Scientist: How can a small protein grip a surface where aromatic rings lie among charged groups and polar loops? That is the problem posed by the glutamine amidotransferase domain of Neisseria meningitidis GMP synthase.

The target sequence is: KILILDFGSQVTQLIARRVREAHVYCELHSFDMPLDEIKAFNPKGIILSGGPNSVYESDYQADTGIFDLGIPILGICYGMQFMAHHLGGEVQPGNQREFGYAQVKTIDSELTRGIQDDTPNTLDVWMSHGDKVSKLPTGFTVIGDTPSCPIAMMENAEKQFYGIQFHPEVTHTKQGRALLNRFVLDICGAQPS

The starting 80-residue minibinder is: MKPPEEMSIDEQIEFLDKNAKSEELKRLVKLAKEADKMPEEEAIKLIIKKGIIEDEDDLPPGASPAAMVLHDGFKALKKQ

Colleague: All structures and binding effects here are computational predictions, with no experimental measurements behind them. The binder's fourth helix lies against target Y101, D124, W126 and H172, while its N-terminal loop and the loop around position 60 also make contact. This is our first working design.

Scientist: Is the interaction likely to be reinforced by changing the binder's E to Y at position 54, L to Y at 59 and H to M at 71?

Colleague: No, likely slightly undermined. Loop positions 54 and 59 start without steady contacts, but helical H71 rests against target Y101, V125, W126 and H172. Losing its ring may matter, though the new arrangement is uncertain.

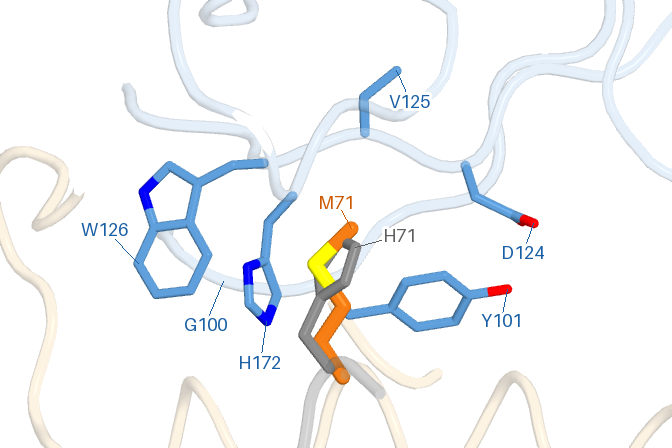
H to M at position 71 near target Y101, W126 and H172, with the old side chain gray, the new one orange and target residues blue. Only one of the repeated predictions is pictured each time, with dashes for its possible hydrogen bonds; only those that persist from model to model count as bonds in the text.

Scientist: Is binding gained or reduced with I to A at position 52, H to L at 71 and K to R at 75?

Colleague: Slightly reduced, in the prediction. Loop residue I52 only grazes target H172, whereas the binder's H71 and K75 both hydrogen-bond to that residue's backbone. Leucine's side chain cannot do so, but no reliable structure shows which substitution hurts.

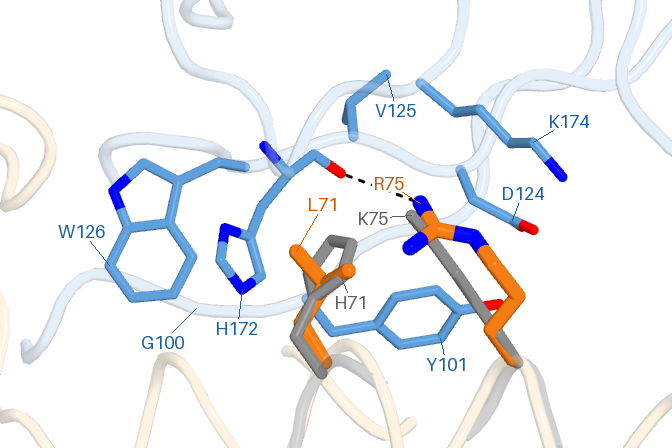
H to L at position 71 and K to R at 75, near target D124, W126 and H172.

Scientist: After I to M at position 53, D to Y at 58 and F to I at 74, how well does it bind?

Colleague: Less well than before, the predictions suggest. The original loop residues hardly reach the target, while helical F74 lies against target Y101. Losing that aromatic pairing is a plausible cause, although the new contacts are unresolved.

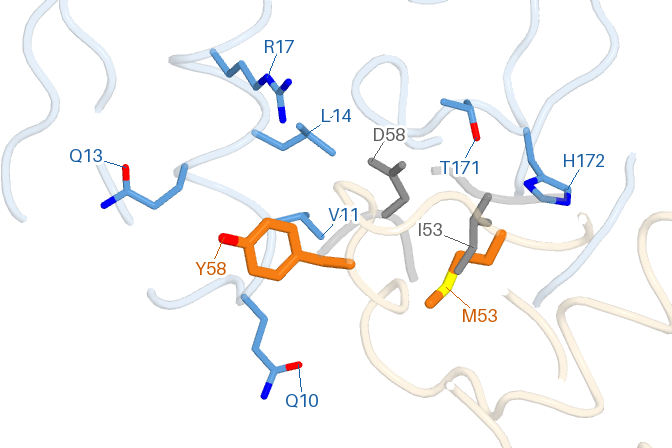
D to Y at position 58 and I to M at 53, near target R17, T171 and H172.

Scientist: With D to E at position 58, would you call it a stronger or weaker binder?

Colleague: Neither; predicted binding is comparable. Aspartate just brushes target R18 and T171, and the longer glutamate reaches T171 with a hydrogen bond. Elsewhere, contacts with target E98 appear and hydrogen bonds to H172 disappear, perhaps cancelling out.

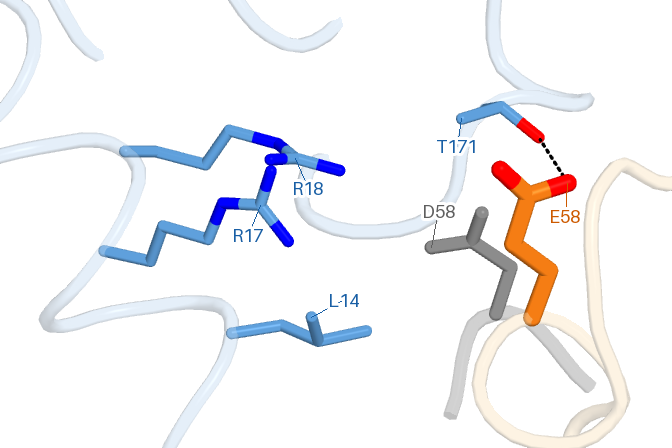
D to E at position 58, near target R17, R18 and T171.

Scientist: Does P to F at position 3 improve recognition of the target?

Colleague: No, predicted recognition worsens. This loop proline sits against target P147, and phenylalanine cannot be placed with confidence. Proline's compact shape or its restraint on the backbone may suit the spot.

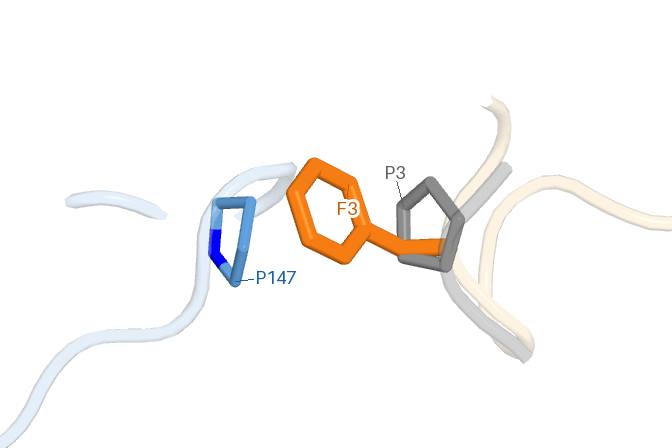
P to F at position 3, beside target P147.

Scientist: True or false: P to M at position 61, A to I at 67 and M to H at 68 would boost affinity.

Colleague: False; computed affinity dips slightly. Binder P61 originally meets target Q10 and V11, while helical A67 and M68 touch target W126. With no dependable new pose, the contacts don't explain the dip.

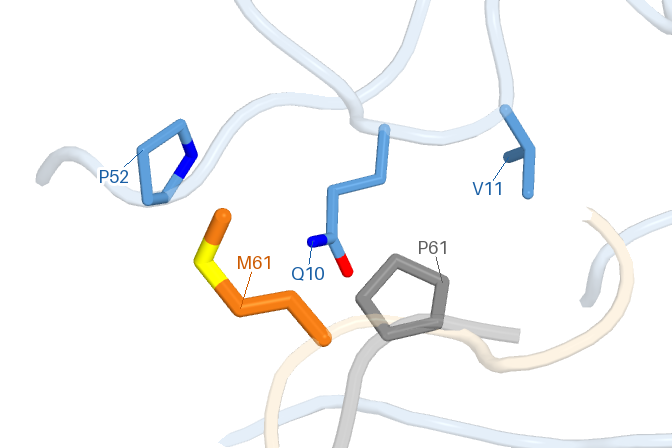
P to M at position 61, near target Q10, V11 and P52.

Scientist: Is D to S at position 72 likely to reinforce the interaction?

Colleague: No, it is expected to stay as is. Both side chains hydrogen-bond from the helix to target H172, suggesting that a small polar group serves without a negative charge. Added contacts with target R97 and E98 bring no evident benefit.

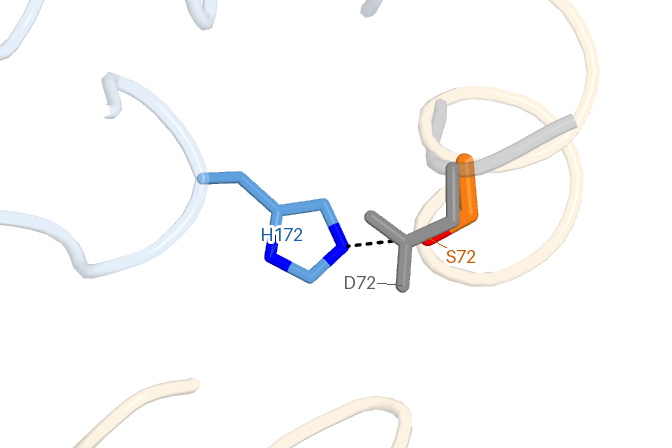
D to S at position 72, beside target H172.

Scientist: Is binding gained or reduced with P to I at position 60, P to N at 61 and D to Q at 72?

Colleague: Reduced, as modelled. Binder P60 nestles against target W126 and V170, and P61 against target Q10 and V11. Replacing both prolines may loosen the loop, but the pose is uncertain and the glutamine could also contribute.

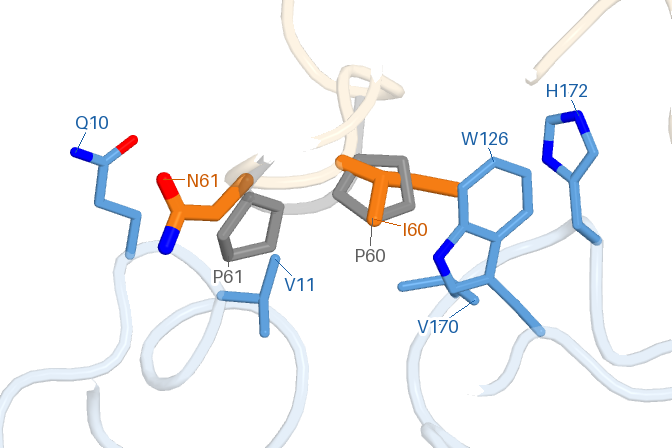
P to I at position 60 and P to N at 61, near target V11, W126 and V170.

Scientist: How well does it bind after G to W at position 62, A to F at 63 and F to V at 74?

Colleague: Probably less well, by prediction. Binder G62 skims target F99, and binder A63 touches target W126. Large rings might crowd this loop, while valine removes the ring facing target Y101. No trustworthy structure separates these possibilities.

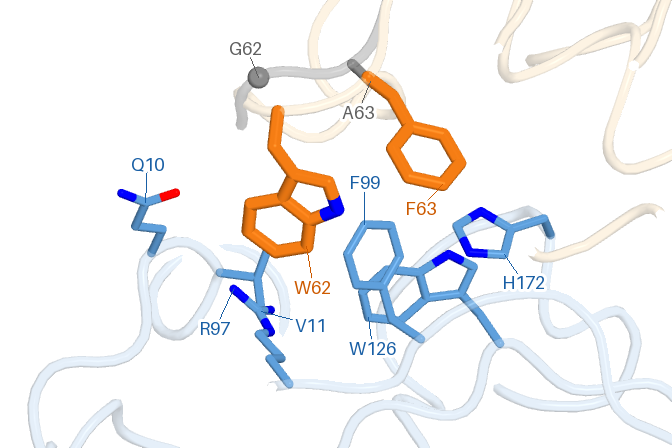
G to W at position 62 and A to F at 63, near target F99 and W126, with the old binder laid onto the new pose.

Scientist: Would F to L at position 74 alone make a stronger or weaker binder?

Colleague: Weaker, as computed. The new placement is unclear, but leucine is also hydrophobic, so greasiness alone seems insufficient. Target Y101 may prefer a broad, flat partner.

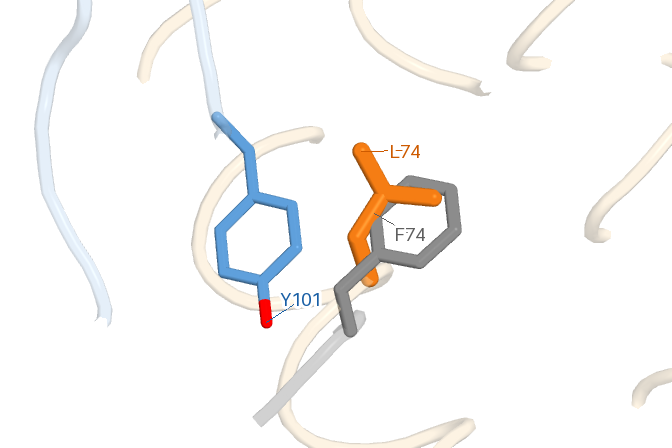
F to L at position 74, beside target Y101.

Scientist: Does H to Y at position 71 confer improved recognition?

Colleague: No; predicted recognition is unaffected. Tyrosine keeps a ring against target Y101, W126 and H172, and trades a hydrogen bond to the backbone of target V125 for one to that of D124. The site apparently accepts a larger aromatic group.

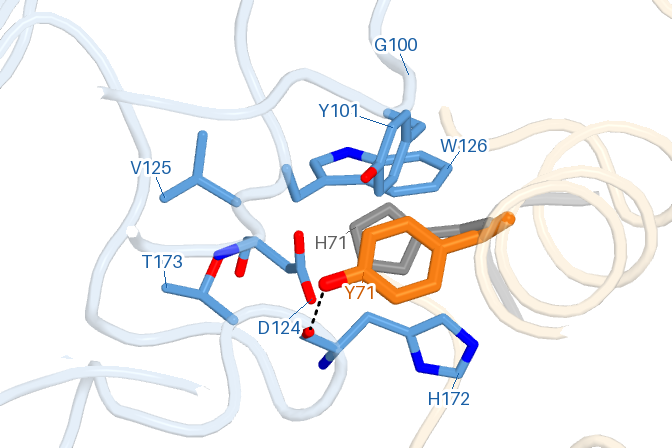
H to Y at position 71, among target Y101, D124, W126 and H172.

Scientist: True or false: H to L at position 71, by itself, would raise affinity.

Colleague: False; predicted affinity goes down, and no convincing pose emerges. Leucine offers neither histidine's ring nor its hydrogen bonds to the target backbone. Tyrosine offers both, so either loss could be responsible.

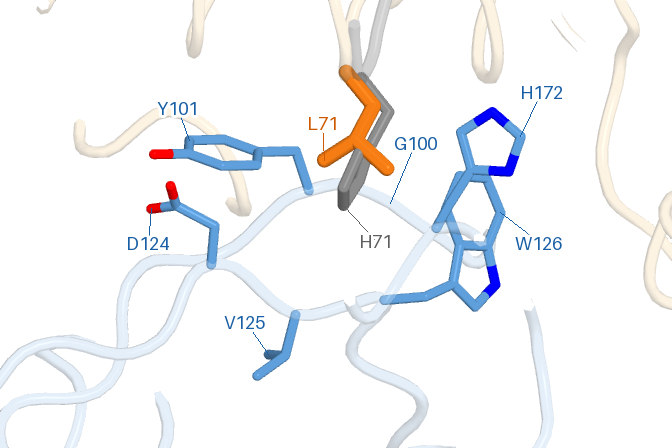
H to L at position 71, among target Y101, V125, W126 and H172.

Scientist: Are P to S at position 61, M to I at 68 and H to T at 71 likely to reinforce the interaction?

Colleague: No, they are predicted to undermine it, so the starting sequence remains the working design. Binder M68 and H71 both lean on target W126 and H172. Their replacements branch close to the backbone and may suit the helix poorly, though the new contacts are unknown.

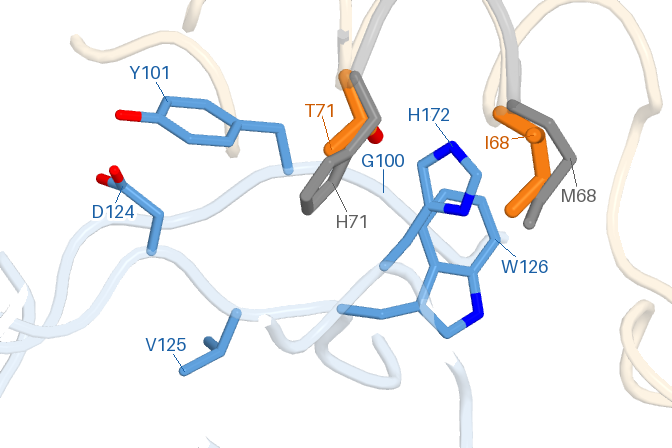
H to T at position 71 and M to I at 68, near target Y101, W126 and H172.

Scientist: Is binding gained or reduced with D to E at position 58, H to F at 71 and K to L at 75?

Colleague: Gained, by a large predicted margin, and this becomes the working design. Binder F71 fits among target Y101, D124, V125, W126 and H172 without histidine's hydrogen bonds, suggesting that the ring matters more. Binder L75 still touches target D124 but gives up lysine's bond to the H172 backbone. Binder E58 hydrogen-bonds to target T171, and the backbone of binder P61 to target S128. Glutamate alone makes little difference and the other substitutions aren't isolated, so the credit belongs to the combination.

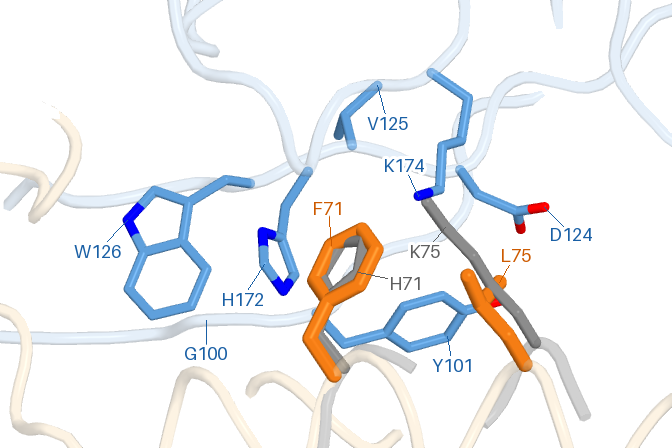
H to F at position 71 and K to L at 75, near target Y101, D124, W126 and H172.

Scientist: After F to W at position 74, how well does this binder bind?

Colleague: Slightly better, the predictions suggest, and the working design keeps it. Tryptophan meets target Y101 as phenylalanine does, perhaps with more ring surface. Meanwhile, binder P61 trades its bond to target S128 for contact with Q10.

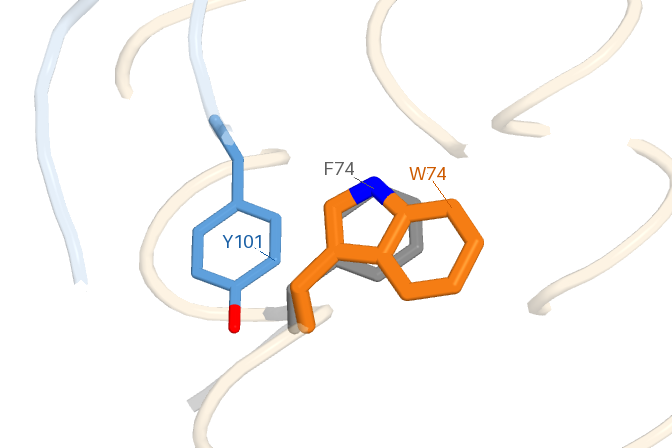
F to W at position 74, beside target Y101.

Scientist: With M to V at position 68, would you call it stronger or weaker?

Colleague: Neither; modelled binding is comparable, so methionine stays. Valine preserves the packing against target W126 and H172 while other contacts shuffle. Apparently this position tolerates a shorter side chain, even a branched one.

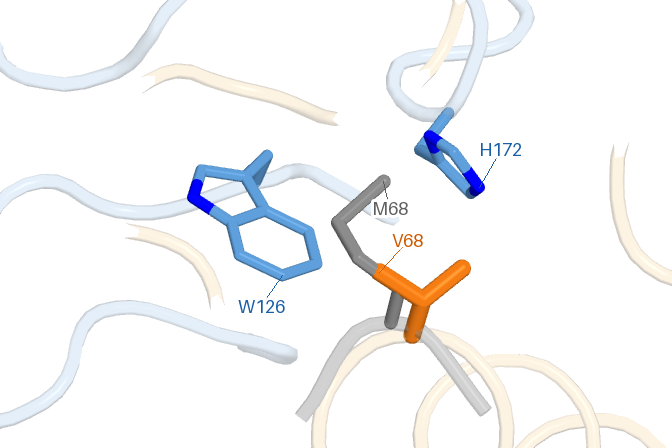
M to V at position 68, beside target W126 and H172.

Scientist: Does M to N at position 68 improve recognition?

Colleague: Yes, predicted recognition improves, and asparagine joins the working design. It retains methionine's contacts with target W126 and H172 and adds a hydrogen bond to H172. Binder E58 also gains salt bridges to target R17 and R18, and binder P61 exchanges target Q10 for H167, so the benefit may extend beyond the new amide.

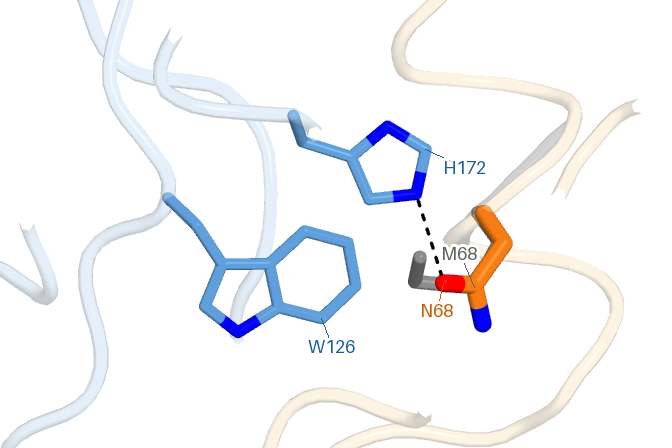
M to N at position 68, beside target W126 and H172.

Scientist: True or false: P to R at position 60 would boost affinity.

Colleague: False; predicted affinity falls sharply, and proline stays. Arginine still touches target W126 and V170 but loses H172, while binder P61 leaves target H167. These shifts hardly explain so large a drop. Losing proline's rigidity or putting a charge against nonpolar surface may add to the cost.

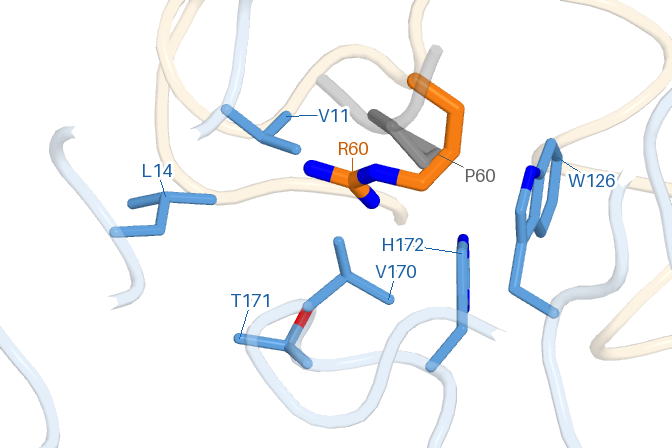
P to R at position 60, near target W126, V170 and H172.

Scientist: Which design comes out best overall?

Colleague: The one with D to E at position 58, M to N at 68, H to F at 71, F to W at 74 and K to L at 75. It is predicted to bind far better than the start, with a confidently modelled interface.

Its sequence is: MKPPEEMSIDEQIEFLDKNAKSEELKRLVKLAKEADKMPEEEAIKLIIKKGIIEDEDELPPGASPAANVLFDGWLALKKQ

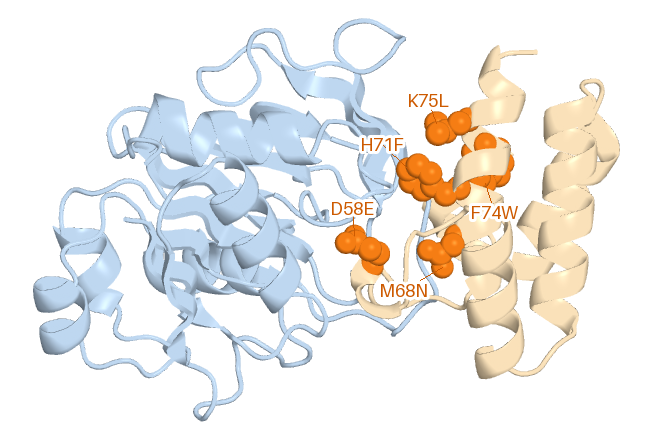
The whole final complex, with the target pale blue, the binder pale orange and side chains that differ from the start as orange spheres.

Scientist: So what does this target want from a binder?

Colleague: The predictions favor a helix that covers target Y101, W126 and H172. On the binder, that means an aromatic ring at 71, a broad aromatic at 74, and a side chain at 68 that both packs and hydrogen-bonds, as asparagine does. Phenylalanine at 71 is favored in combination with leucine at 75, beside target D124, and glutamate at 58, within reach of target R17 and R18. Binder K78 forms a salt bridge with target D124 and binder E5 hydrogen-bonds to target S148, though neither is varied here.

They also favor keeping the binder's prolines at 3 and 60, and less certainly at 61. The substitutions to avoid are those that replace the rings at 71 or 74 with aliphatic side chains, put phenylalanine at 3, or put arginine at 60.